Target, a putative PIN family toxin component of a toxin-antitoxin system from Candidatus Thiosymbion oneisti (possibly one domain of the protein): MRLVLDTNVLVSGFLSDISPPAQILNAMRDRTVTPVISSPVVAEYQAVLLRPVLRLDSSEVAEFLAALSDSALYIEPFPIDPDDFPDPSDLPFYATALAGLCPLVTGNRKHFPADGPVEILTPREAAEKLSQP

Starting design, a minibinder of 64 residues: QTLEEKIRIARAMIKTLTKELLEIESRPEKSEENEKEYAEIYKIYQKVVRLWFKLRREIRKAAQ

Predicted structure:
């Protein structure tokens, strides 16, 4: 299953052991989920994980980013006019999901078009799909 | 056709084109014929996605 993860889902999964975001990250380790990434999405992940306020173990972060890179499908994002997307910080994730032909997982569905071409899943909805045979 | 109907049709077309693209990607053979078919469908996919954005802009203008 291909998924694009917004940054908050990634960070929440990294910090939690048993949440729906954590189940998604475990499915990445098991190769059940193929994370879909692009240059601007990776830049956001790196920028957030490097924030001093998070106080993350740097060796654990390095191992996580290496595992992500090893399992990910890297693509060029679909070209979207920034004027068509009200919040420019959301655009790279949506554009990556369009190009990756896959859902976007976010805790904040309201930021994305309800009837758009990209399926929007909450972390709970994505985790439920992973537990189905 | 209303703008709402056109958007719904565009979204349905995108869903169908996505399934076709994923089906071609799932084929074990990576022939030149498969690559050509994928490229042709992807061009249509791009056009319909751009149409969806255009229609969405028209909905926003009508709601002013």
């Amino acid at each position: 299953m291909r998924l694009v993860l917004d940054t908050n889902v990634l960070v929440s999964g990294f910090l939690s052991d048993i949440s729906p975001p954590a189940q998604i990250l475990n499915a990445m380790r098991d190769r059940t989920v193929t994370p879909v990434i692009s240059s601007p999405v990776v830049a956001e992940y790196q920028a957030v994980l490097l924030r001093p306020v998070l106080r993350l173990d740097s060796s654990e972060v390095a191992e996580f980013l290496a595992a992500l890179s090893d399992s990910a499908l890297y693509i060029e994002p679909f070209p979207i006019d920034p004027d068509d997307f009200p919040d420019p910080s959301d655009l790279p994730f949506y554009a990556t999901a369009l190009a990756g032909l896959c859902p976007l997982v976010t805790g904040n569905r309201k930021h994305f078009p309800a009837d758009g071409p990209v399926e929007i899943l909450t972390p709970r909805e994505a985790a439920e799909k992973l537990s189905q045979p | 056709q209303t703008l709402e109907e056109k958007i719904r049709i565009a979204r349905a077309m995108i869903k169908t084109l996505t399934k076709e693209l994923l089906e071609i990607e799932s084929r074990p053979e990576k022939s030149e014929e498969n690559e050509k078919e994928y490229a042709e469908i992807y061009k249509i996919y791009q056009k319909v996605v751009r149409l969806w954005f255009k229609l969405r802009r028209e909905i926003r203008k009508a709601a002013q």

The site lies largely on target loops, which supply Phe78, Ile80, Leu101 and the stretch from Pro113 to Pro117. Target helices add Asp84, Leu98 and Ala99, and a strand adds Arg2. The binder meets this surface with two helices. Its first helix runs from Arg11, beside target Asp115 and Gly116, past target Leu101 to Glu25, which pairs with target Arg2. Its second helix lays Tyr45, Val49, Trp52 and Phe53 across the nonpolar part of the site and ends with arginines near target Asp84.

Every structure and outcome here comes from a prediction model, and none from a binding measurement. Each step swaps one or two binder residues in the reference, the best design up to that point.

## Step 1: position 56

Swapping arginine 56 to valine, in the second helix, is expected to make little difference. Binder Arg56 rests against target Pro113, whereas valine makes no lasting contact. Binder Arg57 also loses its close fit against target Asp84, though their salt bridge stays. The contact with target Pro113 from this position therefore seems dispensable. The starting design remains the reference.

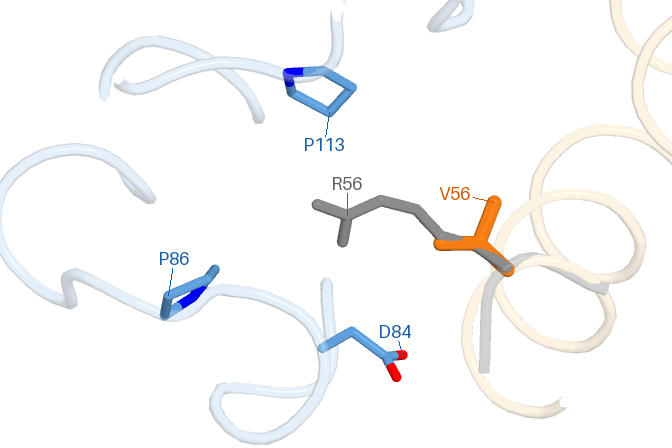
Arginine 56 to valine near target Asp84, Pro86 and Pro113, with the old side chain in gray, the new one in orange and target residues in blue. The close-ups each come from a single predicted structure, whose polar contacts are dashed; a bond that most other predictions lack is treated as absent in the text.

## Step 2: positions 46 and 56

Glutamine 46 to glutamate, together with arginine 56 to lysine, is favored by the calculation. Binder position 46 lies against target Phe78 before and after. Binder Lys56 gives up the contact with target Pro113 and forms a salt bridge with target Asp115. This new charge pair is a plausible source of the gain, but neither swap is tested alone. Both enter the reference.

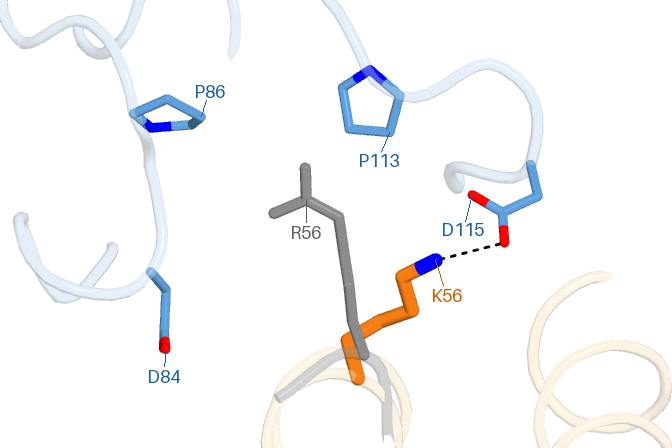
Arginine 56 to lysine, with target Asp84, Pro86, Pro113 and Asp115.

## Step 3: position 49

The swap of valine 49 to leucine is expected to hurt. Binder Val49 sits in the middle of the second helix's contact face, against target Phe78 and Leu98. Leucine keeps both and also reaches target Pro117. The added contact brings no benefit, perhaps because a longer side chain crowds a space that valine already fills. Valine stays.

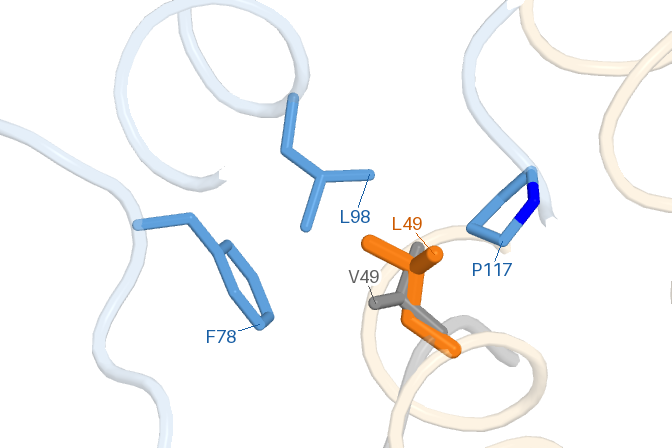
Valine 49 to leucine among target Phe78, Leu98 and Pro117.

## Step 4: position 40

Changing glutamate 40 to aspartate leaves the prediction about where it was. This second-helix position has no persistent contact with the target in either form, and the swap preserves its negative charge. The reference is unchanged.

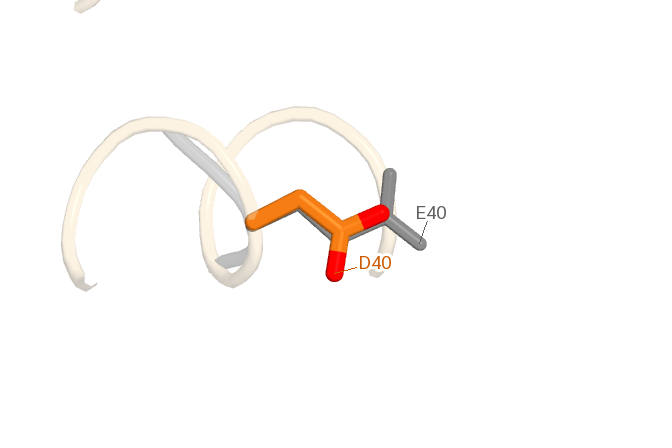
Glutamate 40 to aspartate, with no target residue near enough to draw.

## Step 5: position 45

The calculation is roughly indifferent to swapping tyrosine 45 to methionine. Binder Tyr45 lies against target Phe78 and Leu101 and hydrogen bonds to the backbone of target Leu98. Methionine only grazes target Leu101, and binder Phe53 loses its contact with target Leu98 as well. The contacts do not explain why these losses cost so little. Tyrosine is retained.

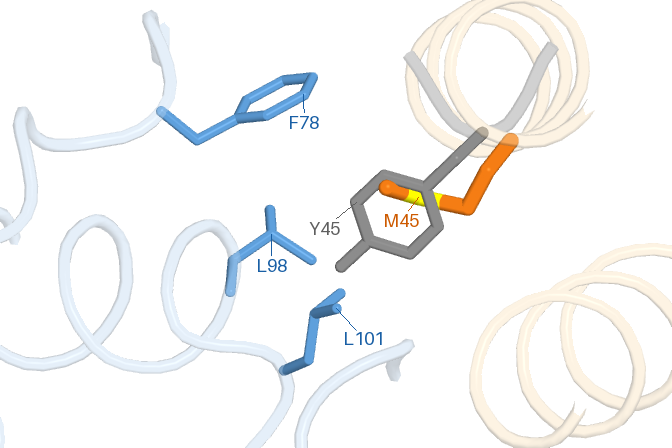
Tyrosine 45 to methionine beside target Phe78, Leu98 and Leu101.

## Step 6: position 42

Replacing tyrosine 42 with tryptophan is expected to help. Binder Tyr42, in the second helix, only brushes target Phe78, while tryptophan settles against target Ala99 and Leu101. The larger ring probably covers nonpolar surface that tyrosine leaves open, extending the patch around target Leu101. Trp42 joins the reference.

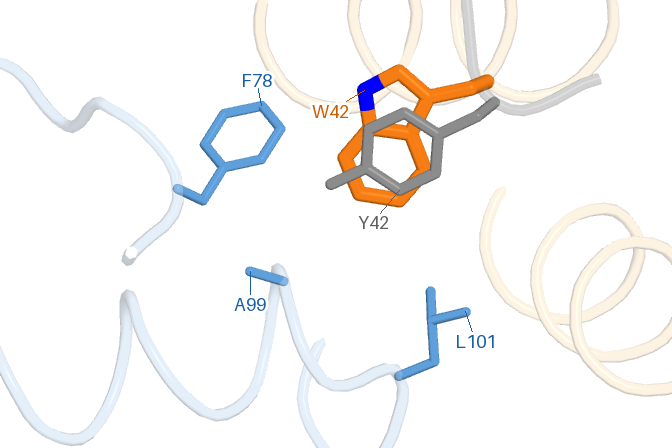
Tyrosine 42 to tryptophan, with target Phe78, Ala99 and Leu101.

## Step 7: position 22

Leucine 22 to alanine is strongly disfavored by the calculation. Binder Leu22 is one of the first-helix residues that surround target Leu101, and alanine is too short to keep that contact. Binder Tyr45 also comes away from target Phe78. The likely cause is a gap in the hydrophobic cluster, which may also loosen the fit of the neighboring helix. The reference keeps leucine.

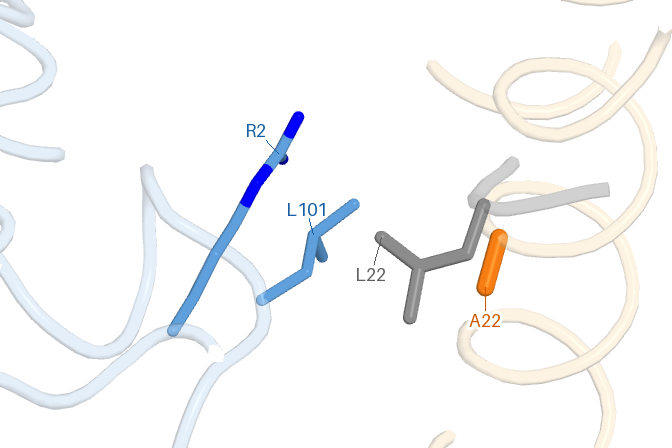
Leucine 22 to alanine near target Arg2 and Leu101.

## Step 8: positions 11 and 53

Arginine 11 to alanine, combined with phenylalanine 53 to leucine, is expected to hurt a great deal. In the reference, binder Arg11 lies along target Asp115 and Gly116 and hydrogen bonds to the backbone of target Ala114 and Gly116. Alanine touches target Gly116 and Pro117 but has no side-chain donor for such bonds. Binder Phe53 spans target Ile80, Asp84 and Leu98, of which leucine keeps only Ile80.

The rest of the interface shifts too. Binder Trp52 loses its contact and backbone hydrogen bond with target Asp115, and binder Tyr45 leaves target Phe78. New contacts join binder Lys15 to target Pro117, binder Trp52 to target Tyr94, and binder Arg60 to the backbone of target Asp83, but evidently do not compensate. Either swap could be responsible, and neither is kept.

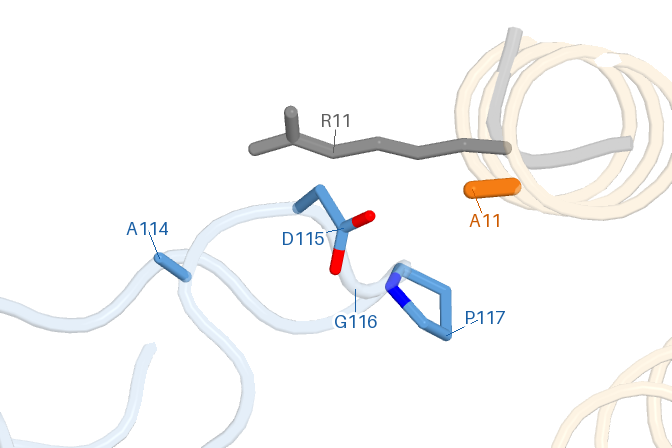
Arginine 11 to alanine beside target Ala114, Asp115, Gly116 and Pro117.

## Step 9: position 14

The calculation favors isoleucine 14 to valine. Both side chains meet target Pro117 from the first helix, and with valine in place binder Ile7 gains a contact with target Asp115. The smaller residue may let this end of the helix sit closer to the target loop. Val14 is carried forward.

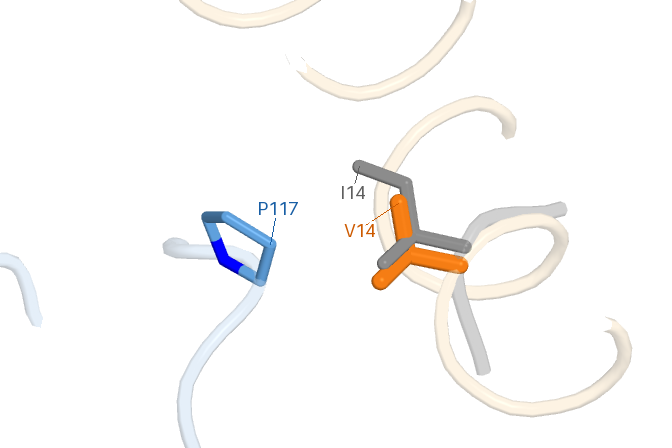
Isoleucine 14 to valine against target Pro117.

## Step 10: positions 50 and 57

Swapping arginine 50 to aspartate and arginine 57 to leucine is disfavored. Binder Arg50 only skims target Phe78 and Pro79, and aspartate retains a faint contact with Phe78. Binder Arg57 lies against target Asp84 and forms a salt bridge with it, and leucine does neither. Binder Trp42 gains contact with target Phe78, and binder Lys56 fits more closely against target Asp115.

The lost bridge is a likely cost, although the pair also makes the binder more negative opposite an acidic surface. Both arginines stay.

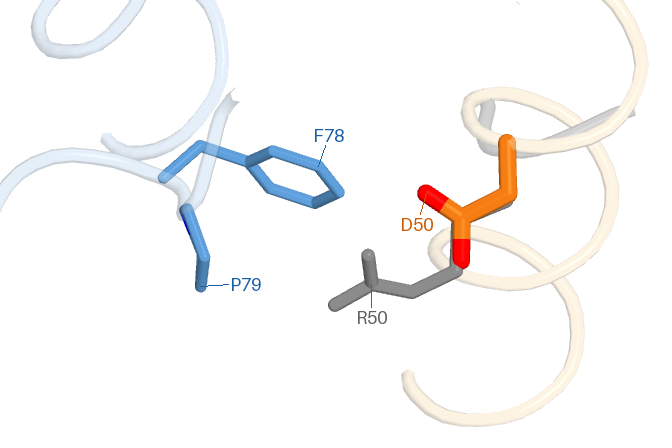
Arginine 50 to aspartate near target Phe78 and Pro79.

## Step 11: position 61

Lysine 61 to arginine is expected to have little effect. The position is near the end of the second helix, where neither residue engages the target, and the positive charge is conserved. The reference stands.

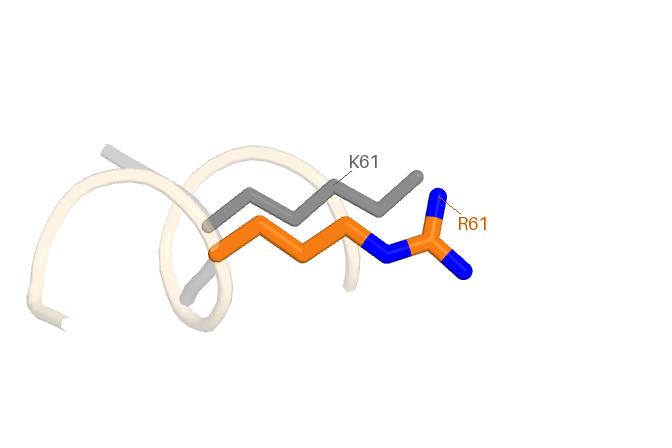
Lysine 61 to arginine, with no target residue within drawing range.

## Step 12: positions 50 and 56

Arginine 50 to leucine, paired with lysine 56 to glutamine, is expected to hurt. Binder Leu50 skims target Phe78 and Pro79 much as arginine does. Neutral Gln56 in the binder loses the salt bridge to target Asp115, and binder Ile7 also parts from that aspartate. The contacts point to position 56, though the swap at 50 may contribute. Neither is adopted.

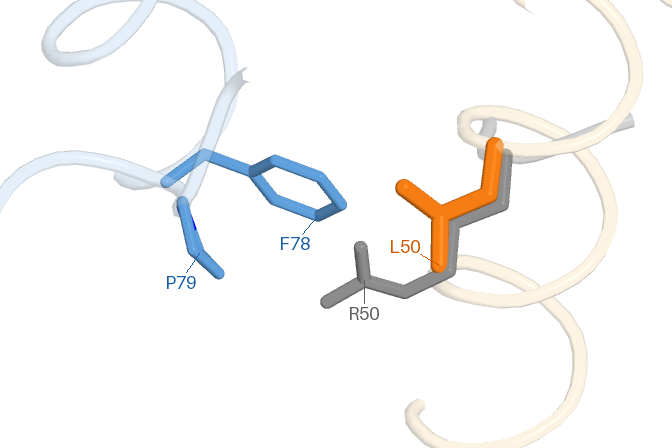
Arginine 50 to leucine, with target Phe78 and Pro79.

## Step 13: positions 21 and 56

The calculation strongly disfavors leucine 21 to isoleucine together with lysine 56 to glutamate. Binder position 21 touches target Leu101 with either side chain. Binder Glu56 cannot form the salt bridge with target Asp115, and the contact between binder Ile7 and that residue is again lost.

Repulsion between like charges could explain why the drop is larger than with glutamine. Isoleucine branches close to the backbone, however, and may also suit the first helix less well than leucine. Both swaps are dropped.

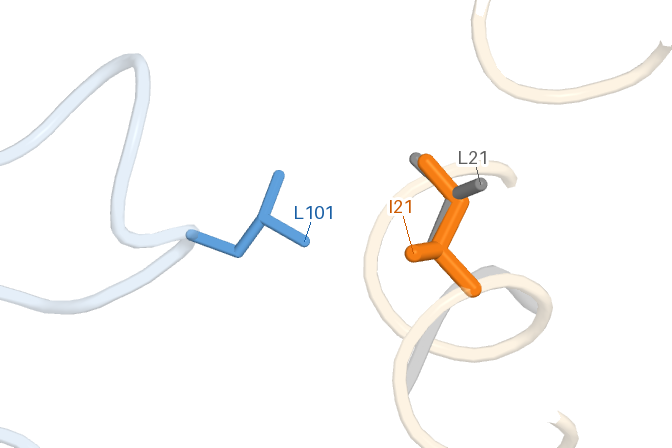
Leucine 21 to isoleucine against target Leu101.

## Step 14: position 25

Changing glutamate 25 to tyrosine is expected to hurt. Binder Glu25, late in the first helix, forms a salt bridge with target Arg2. Tyrosine lies against the same arginine but carries no charge to pair with it. Since the swap is made alone, it suggests that this spot prefers an acidic partner to an aromatic one. Glutamate remains.

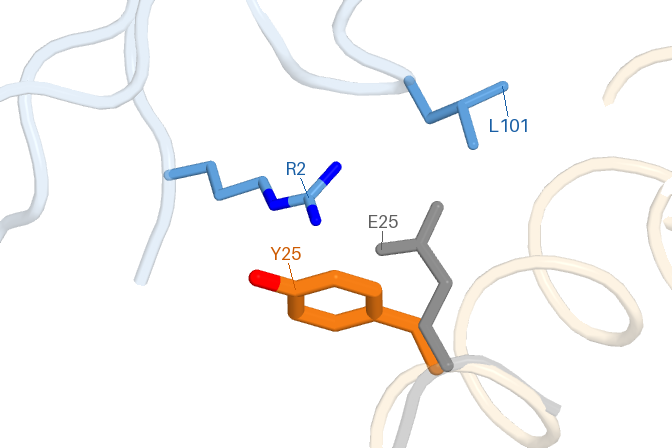
Glutamate 25 to tyrosine near target Arg2 and Leu101.

## Step 15: positions 57 and 60

Arginine 57 to alanine with arginine 60 to phenylalanine is disfavored by the calculation. Both binder arginines form salt bridges with target Asp84, and neither replacement holds any contact with the target. Binder Phe53 also loses touch with target Asp84, while binder Lys56 moves closer against target Asp115. Leaving the target's Asp84 without its positive partners probably accounts for the result, though the share of each arginine is unknown. The reference keeps both.

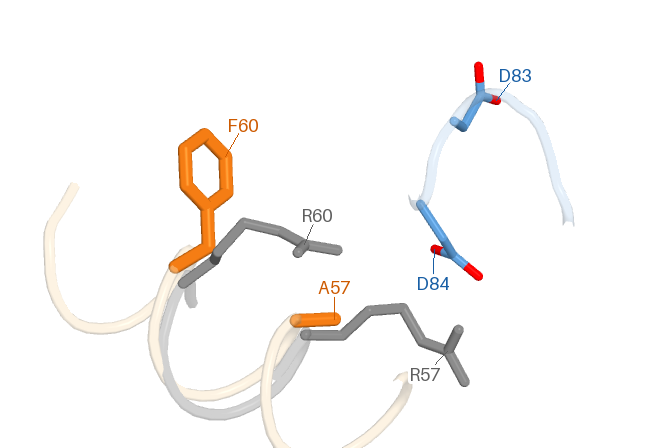
Arginine 57 to alanine and arginine 60 to phenylalanine, with target Asp83 and Asp84.

## Step 16: positions 13 and 16

Methionine 13 to arginine, along with threonine 16 to glutamine, is expected to help. Neither first-helix position holds a contact with the target before or after, so the interface offers no explanation. Glutamine generally suits a helix better than threonine, and arginine adds positive charge opposite an acidic site, but these are only possibilities. The two swaps enter the reference together.

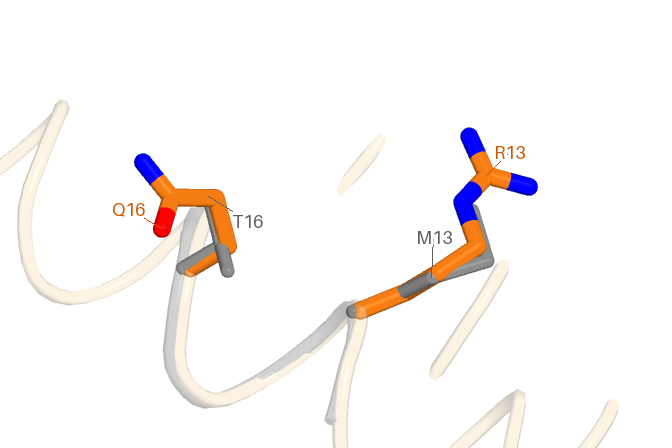
Methionine 13 to arginine and threonine 16 to glutamine, with no target residue close enough to show.

## Step 17: positions 25 and 57

Swapping glutamate 25 to tryptophan and arginine 57 to histidine is expected to hurt badly. Binder Trp25 spreads over target Arg2, Leu73 and Leu101 but gives up the salt bridge with Arg2. Binder His57, shorter than arginine and mostly uncharged, only brushes target Asp84. Binder Lys56 fits more closely against target Asp115, while binder Ile7 loses that residue.

Charge pairs are removed at both ends of the interface, and the wider contact of tryptophan apparently cannot replace them. Neither swap is kept.

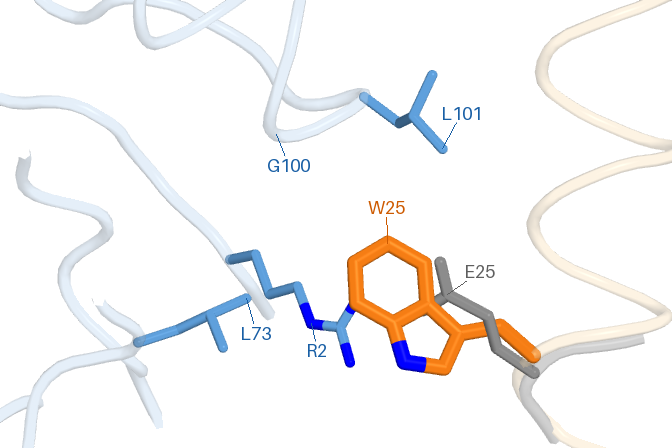
Glutamate 25 to tryptophan, with target Arg2, Leu73, Gly100 and Leu101.

## Step 18: positions 49 and 57

Valine 49 to tyrosine, combined with arginine 57 to tyrosine, is strongly disfavored. In the reference, binder Val49 fits against target Phe78 and Leu98, and binder Arg57 pairs with target Asp84. The model cannot place the altered binder reliably, so no new contacts can be assigned. Crowding at 49 and loss of charge at 57 would agree with the earlier steps, but the two cannot be separated here. The reference is unchanged.

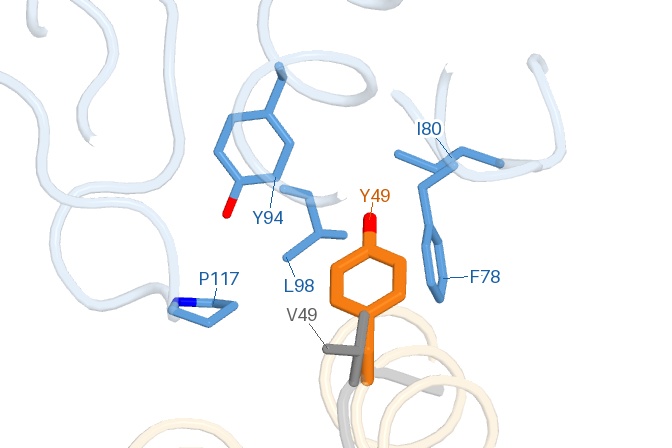
Valine 49 to tyrosine in an uncertain placement, with target Phe78, Ile80, Tyr94, Leu98 and Pro117.

## The final design

The best design overall is the reference set in step 16: QTLEEKIRIARARVKQLTKELLEIESRPEKSEENEKEYAEIWKIYEKVVRLWFKLKREIRKAAQ

It differs from the start by methionine 13 to arginine, isoleucine 14 to valine, threonine 16 to glutamine, tyrosine 42 to tryptophan, glutamine 46 to glutamate and arginine 56 to lysine. The calculation favors it strongly over the starting design and predicts its interface with confidence.

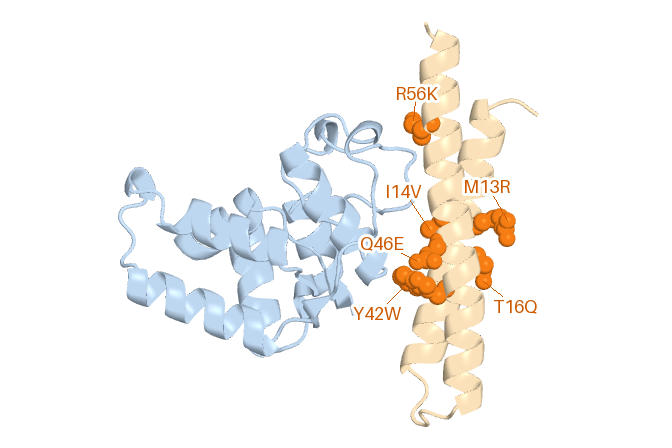
The whole final complex, with the target in pale blue, the binder in pale orange and the side chains that differ from the start as orange spheres.

## What the target wants from a binder

The predictions favor a closely fitted hydrophobic center. Binder Thr18, Leu21, Leu22, Trp42 and Tyr45 surround target Leu101. Single swaps support leucine over alanine at 22 and tryptophan over tyrosine at 42, while 45 tolerates methionine. Valine is preferred to the larger residues tried at binder position 49, against target Phe78 and Leu98, and at 14, against target Pro117.

Around this center, the predictions favor complementary charges: binder Glu25 for target Arg2, binder Lys56 for target Asp115, and binder Arg57 and Arg60 for target Asp84. Only the first is isolated by a single swap. Binder Arg11 and Trp52 hydrogen bond to the target backbone at Gly116 and Asp115, and binder Phe53 covers target Ile80. Arg11 and Phe53 are tested only together, and Trp52 is never varied.

The changes to avoid, according to the calculation, are truncating binder position 22, enlarging 49, shrinking 11 and 53 together, and trading the charged residues for aromatic, neutral or oppositely charged ones. Touching more of the target does not by itself improve predicted binding.